The target is DNA primase from unclassified Candidatus Hydrogenedentes.

Target sequence: MIAPKKRRPNGRHQNRLTSNSLPQRVLNVKTSLPAILFYVEELPGMVLRRESGWHDGGLCPFHDDQHAGSFKINLDTGAFRCFSCGAAGGDIIAFYRLRYCTDFMTALSDLEGRAGIWR

Starting minibinder: QKTIRYEFEGITLNQLKDFLMKSFDVEDILEFKNLIALPIKDKKGKKYAVYLAKMKEDGKIIVLIIEKQ

Here is the predicted structure of the unmutated complex.
């Protein structure tokens, strides 16, 4: 019998005295939301064929892409690159910023919520 | 697109897989060393993409449930 630990919907406690630095917040997001899980959610047309390394990302979300093959993502680091339109970044935060046109702090906060990190 | 996330401690990837395959109608699965993908249908025919991922740091299992069309 296994009790699941859900993504928290309410009852959040945020200790304003916590010492989580910005670099630590970034690390926490990346460890709690692995790139592979982020990309299976963000790229619904991606056909998963391996669990690590560089991988086809399906259709590029950054231009009107009609044929897969030019958009690549790294399942370990979250890096991405489109060889057609030139969109690129080094991690899932960079992907989120470009995909949703947000600043760094907004992207970080949104990804913390997605990862189940309560502040 | 609706996504639900769970975390489990004290269970293996295979134990969670076996529980899901016993509990639901699961046809084609994709298995890797640290991740299992399971397409699941509920009683109403609604499709879900379920991912079980073993975390490298602490061995916890993340379950990600993505609702399909």
């Amino acid at each position: 019998m296994i009790a699941p630990k859900k993504r928290r919907p309410n009852g959040r406690h945020q200790n304003r005295l916590t010492s989580n630095s910005l670099p630590q917040r970034v690390l926490n997001v990346k460890t709690s939301l692995p790139a592979i899980l982020f990309y299976v959610e963000e790229l619904p047309g991606m056909v998963l064929r391996r669990e690590s390394g560089w991988h086809d990302g399906g259709l590029c979300p950054f231009h009107d892409d009609q044929h897969a093959g030019s958009f690549k993502i790294n399942l370990d680091t979250g890096a991405f690159r489109c060889f057609s339109c030139g969109a690129a970044g080094g991690d899932i935060i960079a992907f989120y910023r470009l995909r949703y046109c947000t600043d760094f702090m907004t992207a970080l906060s949104d990804l913390e919520g997605r990862a189940g990190i309560w502040r | 697109q609706k996504t639900i996330r769970y975390e489990f401690e004290g269970i293996t990837l295979n134990q969670l897989k076996d529980f899901l395959m016993k509990s639901f109608d699961v046809e084609d699965i994709l298995e890797f060393k640290n991740l299992i993908a399971l397409p699941i249908k509920d009683k109403k025919g609604k499709k879900y993409a379920v991912y079980l991922a073993k975390m490298k740091e602490d061995g916890k299992i993340i379950v990600l449930i993505i609702e399909k069309q």

All structures here are modelled, and all effects on binding are predicted from them rather than measured.

The first candidate makes the change E7->Q in the binder's first strand, where E7 shares a backbone hydrogen bond with target K5. The bottom line is that predicted binding is essentially unaffected, so the starting design remains the baseline. Q7 has no lasting contact, and binder I66 comes away from target V40, neither at much apparent cost.

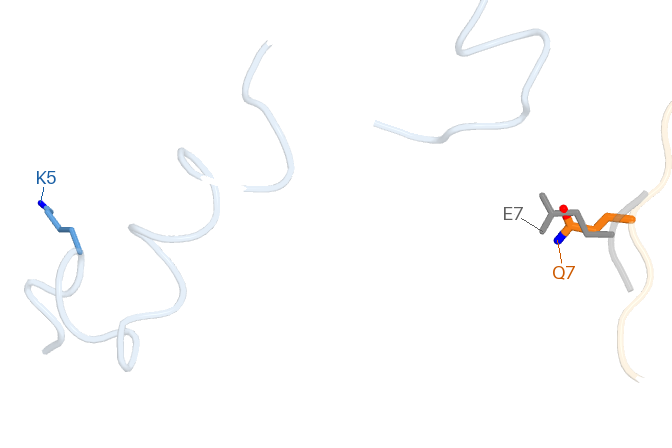
E7->Q beside target K5, with the old side chain in gray, the new one in orange and the target in blue. Only one of the repeated predictions is pictured each time, with dashes for its possible hydrogen bonds; the text follows the consensus of the predictions, so the two can differ.

A53->Y changes a third-strand alanine that rests against target L37. It is predicted to give a far tighter binder, and becomes the baseline. The tyrosine keeps L37 and also reaches target P34 and I36, so its ring probably covers a hydrophobic patch that a methyl group leaves largely open.

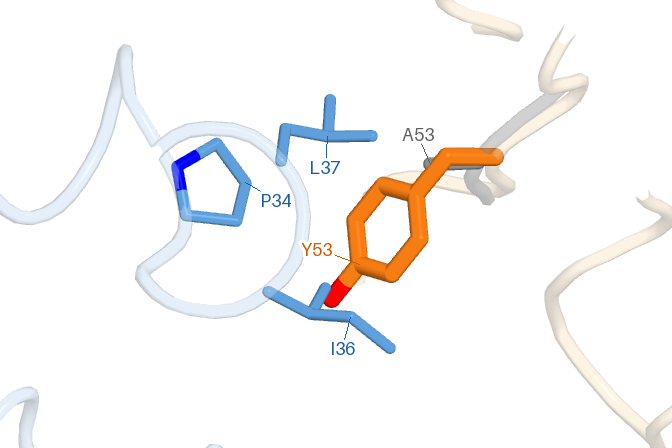
A53->Y with target P34, I36 and L37.

Next, T3->S, F32->S and L64->R come together. Binder T3 hydrogen-bonds to target E41, F32 lies along the target loop from L48 to E51, and L64 touches target L37. Against the baseline, the combination sharply lowers predicted affinity and is dropped. The model cannot place this binder reliably, so there are no new contacts to read. Removing an aromatic ring and putting a charge against a leucine are both plausible causes.

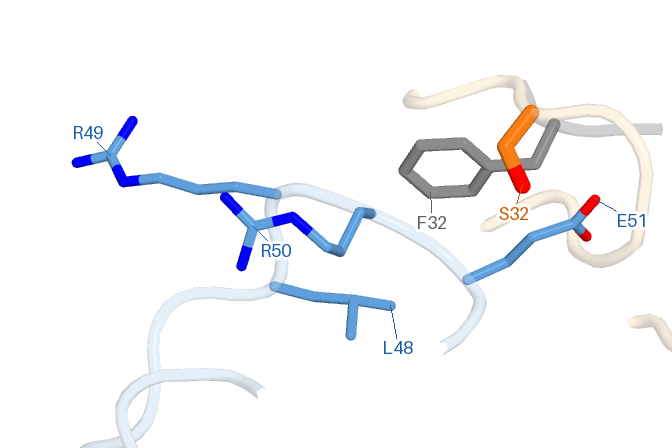
F32->S, with the variant superimposed on the earlier pose, beside target L48, R49, R50 and E51.

K33->T alters a binder loop residue whose backbone hydrogen-bonds to target E51. The computed effect on binding is detrimental, and K33 stays. The hydrogen bond survives, and binder R5 even gains one to the backbone of target R114, so the contacts do not explain the loss.

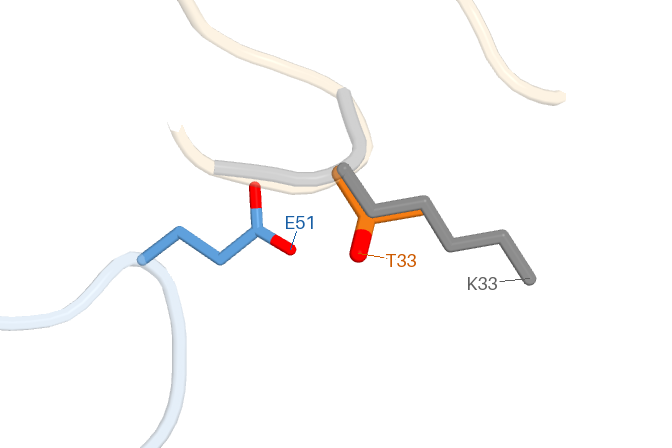
K33->T near target E51, with the old binder superimposed on the new pose.

E7->Q now returns on the Y53 baseline, where E7 has no persistent partner on the target. The upshot is improved predicted binding, and Q7 is carried forward. It has no persistent partner either. Removing a negative charge may matter in this setting, but nothing in the contacts shows why.

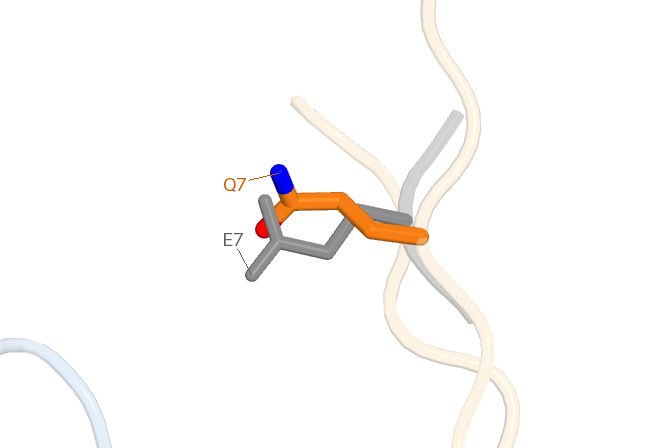
E7->Q, with no target residue near enough to draw.

T3->S trims a first-strand threonine that both hydrogen-bonds to target E41 and leans against it. The modelled binder is neither tighter nor looser, and the baseline keeps T3. Serine preserves both interactions, suggesting that the methyl group is dispensable. Elsewhere, binder L64 picks up target E41, while binder M55 leaves target S32.

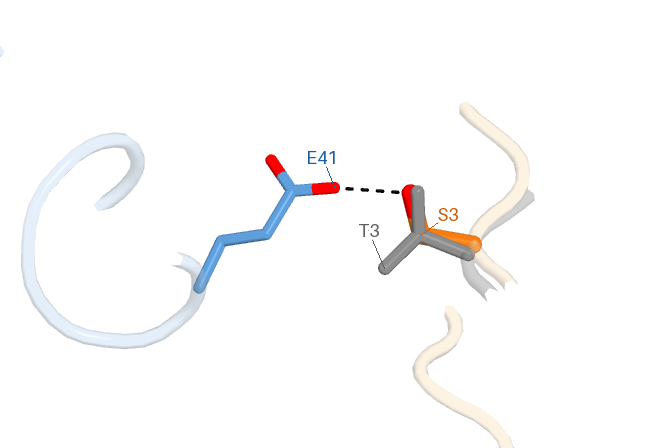
T3->S beside target E41.

Another candidate combines L30->M, L35->F and M55->T. In the baseline, L30 touches target L48, second-strand L35 touches target I36, and M55 meets target S32 and P34. Together the changes greatly lower expected affinity, and none is kept. M30 adds target R49 and F35 adds target L37 and L48, but T55 loses its hold. Binder F32 also parts from target L48, and the hydrogen bonds from binder Q1 to target E41 and binder K33 to target E51 disappear. The bulkier F35 may be displacing its neighbours, though it is not tested alone.

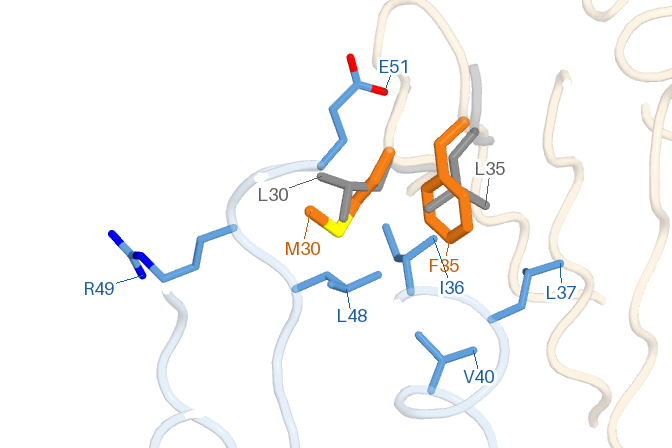
L35->F and L30->M among target I36, L37, V40, L48, R49 and E51.

L35->I swaps the leucine against target I36 for its isomer. The predicted effect is unfavorable, so L35 remains. Isoleucine retains I36 and also reaches target L48, a reminder that added contact need not mean better fit. Branching nearer the backbone may suit this space less well.

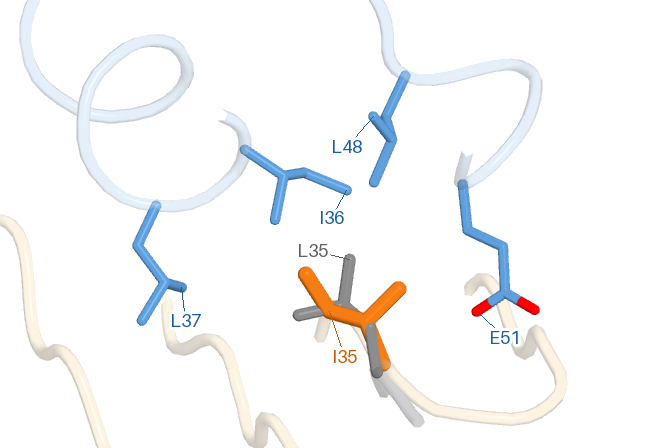
L35->I with target I36, L37, L48 and E51.

R5->E, F32->M and Y51->F are tried together. Binder R5 at this stage forms a salt bridge with target E41, F32 covers the target's L48 to E51 loop, and Y51 sits on target V40. The net prediction is poorer binding, and the baseline stands. E5 pairs instead with target R7 and R8, as its reversed charge would suggest. M32 misses target R49, F51 keeps V40, and binder L35 gains target L48. The cost could lie in the lost E41 bridge, ring or hydroxyl.

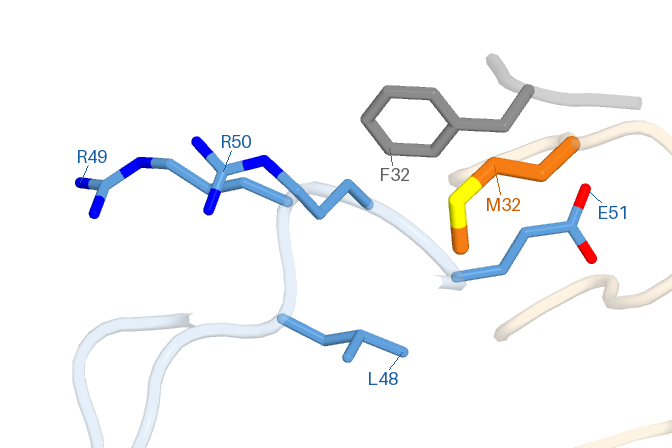
F32->M along target L48, R49, R50 and E51.

The next candidate carries L30->F, Y53->F and E57->A. Binder L30 meets target L48, Y53 covers target P34, I36 and L37, and loop residue E57 touches target T31. The model expects a far looser binder, and the set is discarded. Neither F30 nor A57 keeps a stable contact, while F53 covers the same residues as tyrosine. Lost packing at L48 or the missing hydroxyl at position 53 may contribute, but the effects cannot be separated.

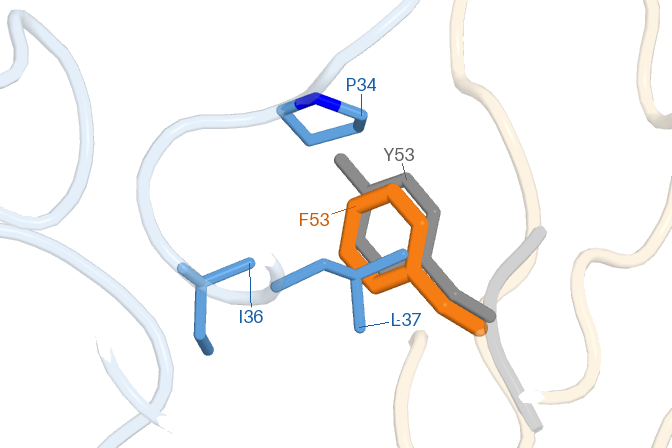
Y53->F against target P34, I36 and L37.

E57->T on its own shortens and neutralizes the side chain lying against target T31. It keeps predicted affinity about at baseline and is not adopted. Threonine only grazes T31, which suggests this contact contributes little.

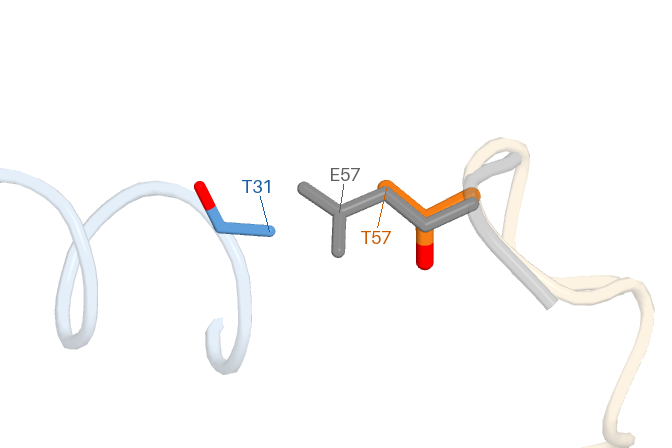
E57->T beside target T31.

Y51->Q replaces the third-strand ring on target V40 with a flexible amide. The modelled effect is strongly detrimental, and Y51 is retained. Glutamine still reaches V40, while binder E57 slips off target T31. Since that contact seems cheap to weaken, the likelier cause is that a slim polar side chain covers valine less well than a ring does.

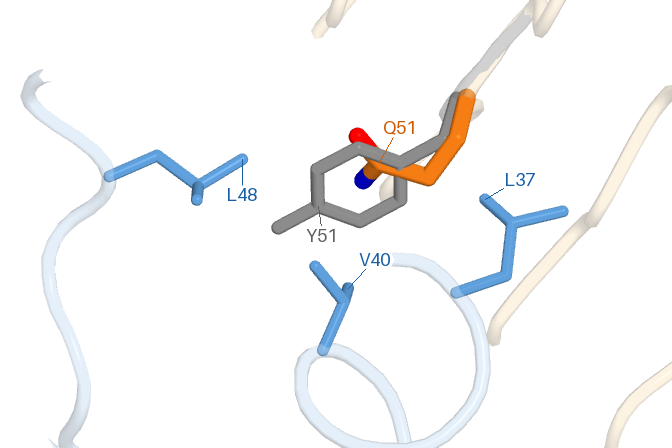
Y51->Q with target L37, V40 and L48.

R5->Y, Y51->W and Y53->A change, respectively, the salt bridge to target E41, the ring on target V40 and the ring over target P34, I36 and L37. The bottom line is much poorer predicted binding, leaving the baseline as it is. Y5 hydrogen-bonds to E41 and touches target L33, L37 and R114, and W51 spreads to target L37 and L48. A53, however, retains only L37, and binder M55 and I66 lose target S32 and E41, respectively. Undoing the earlier gain at position 53 is the natural suspect, although the other changes may also cost something.

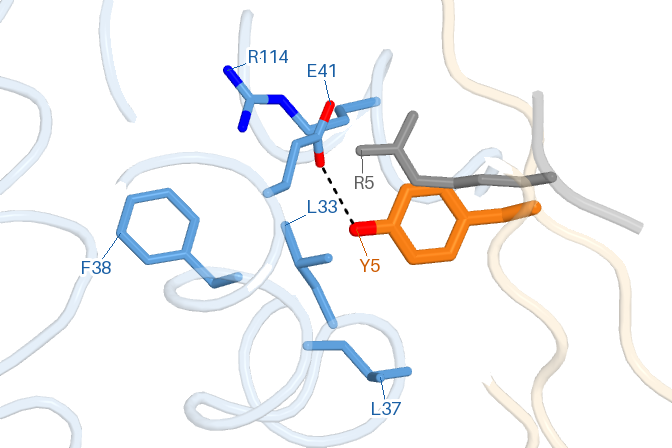
R5->Y among target L33, L37, F38, E41 and R114.

Q1->R, F32->Y and Y53->L follow. Binder Q1 hydrogen-bonds to the backbone of target E41, while F32 and Y53 cover the target's L48 to E51 loop and the patch around P34. This candidate is predicted to bind far more loosely and is set aside. No trustworthy bound arrangement emerges. Disturbing both aromatic contacts at once may be responsible, but no single change can be blamed.

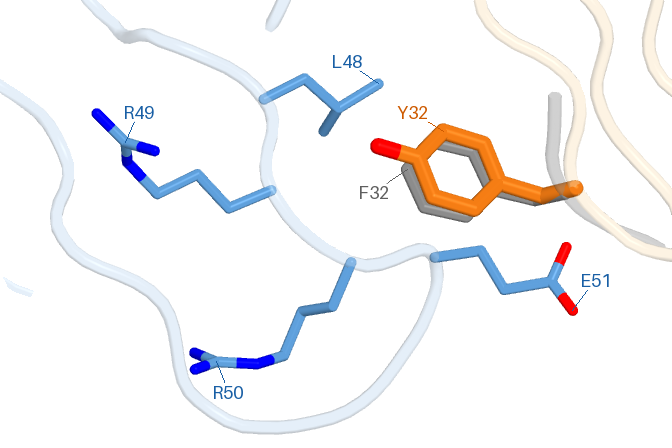
F32->Y with target L48, R49, R50 and E51.

E57->S puts a small polar residue in place of the glutamate at target T31. Computed affinity stays about level with the baseline, which keeps E57. Serine makes no regular contact with the target, again implying that this position carries little load.

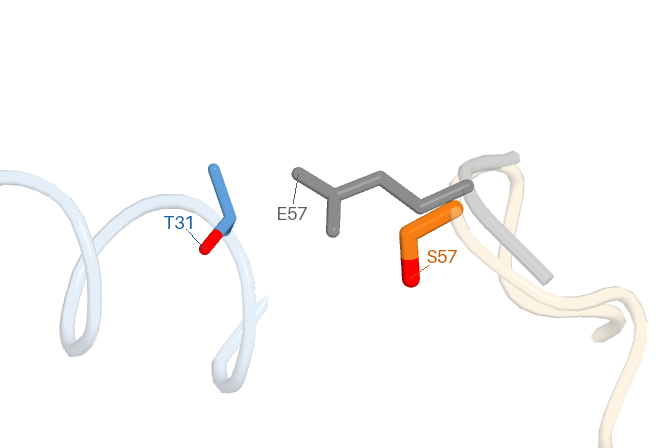
E57->S near target T31.

N34->K changes another binder loop residue whose backbone hydrogen-bonds to target E51. Its predicted effect is neutral, and N34 stays. Lysine preserves the bond and lies against E51 without forming a salt bridge, while binder E57 loses target T31. The useful interaction here probably belongs to the main chain.

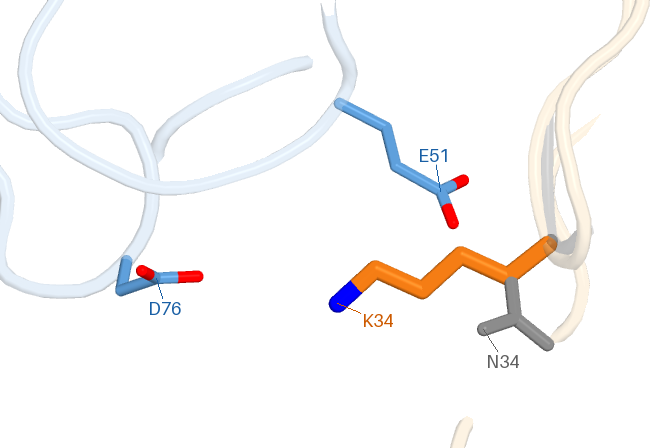
N34->K with target E51 and D76.

T3->S, E57->N and I62->L are then combined. Binder T3 touches and hydrogen-bonds to target E41, E57 rests on target T31, and fourth-strand I62 meets target L37. Relative to the baseline, they raise predicted affinity, and all are kept. S3 holds the hydrogen bond, N57 merely brushes T31, and L62 keeps L37 while extending to target P34 and W118. Binder R5 gains contact with target I117 and W118 and a backbone hydrogen bond with target R119, while binder M55 leaves target S32 and P34. Because T3->S and other single changes at position 57 are neutral, leucine's wider hydrophobic reach is an attractive explanation, but no candidate isolates it.

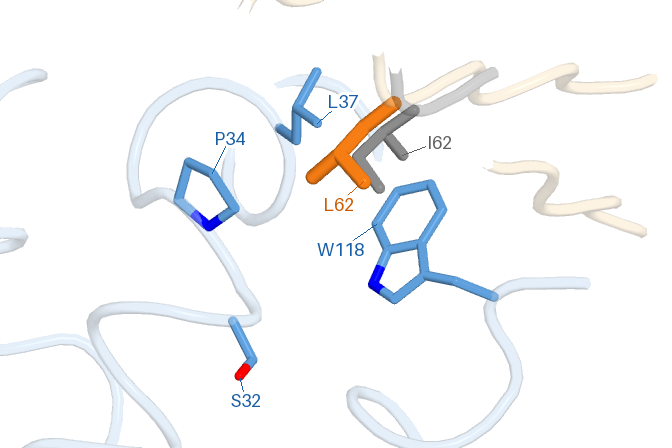
I62->L with target S32, P34, L37 and W118.

This candidate is the best of the run. It carries T3->S, E7->Q, A53->Y, E57->N and I62->L, has a confidently modelled interface, and is predicted to bind far better than the starting design.

Final sequence: QKSIRYQFEGITLNQLKDFLMKSFDVEDILEFKNLIALPIKDKKGKKYAVYLYKMKNDGKILVLIIEKQ

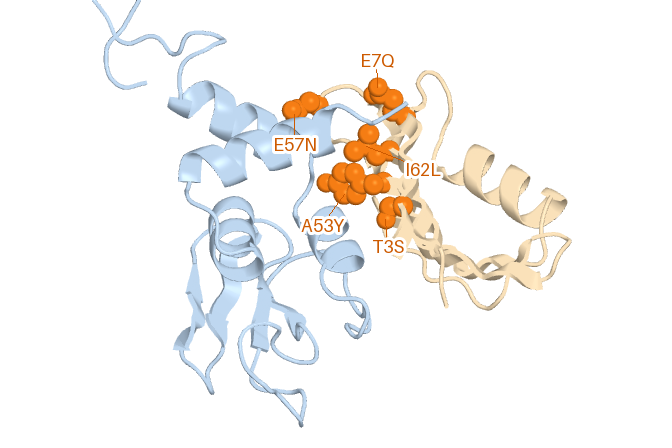
The whole final complex, with the target in pale blue, the binder in pale orange and side chains that differ from the start as orange spheres.

The predictions favor broad hydrophobic cover of target P34, I36, L37 and V40. On the binder, the clearest evidence is for tyrosine over alanine at 53, tyrosine over glutamine at 51, and leucine over isoleucine at 35. Binder L62, L64 and I66 complete that surface, while L30 and F32 engage the target loop beginning at L48, though none of these is tested alone.

Around this core, the favored design meets target E41 with Q1, a small hydroxyl side chain at 3 and arginine at 5, and holds target E51 through the backbone of binder residues 33 to 35. Lysine is preferred to threonine at 33, and glutamine to glutamate at 7 once Y53 is present. Position 34 tolerates lysine, and position 57 accepts small polar residues. The predictions argue against replacing the central rings with small or polar side chains, and against assuming that extra bulk or contact will help: every combination that adds a ring at 30 or 35, or enlarges the one at 51, fares far worse.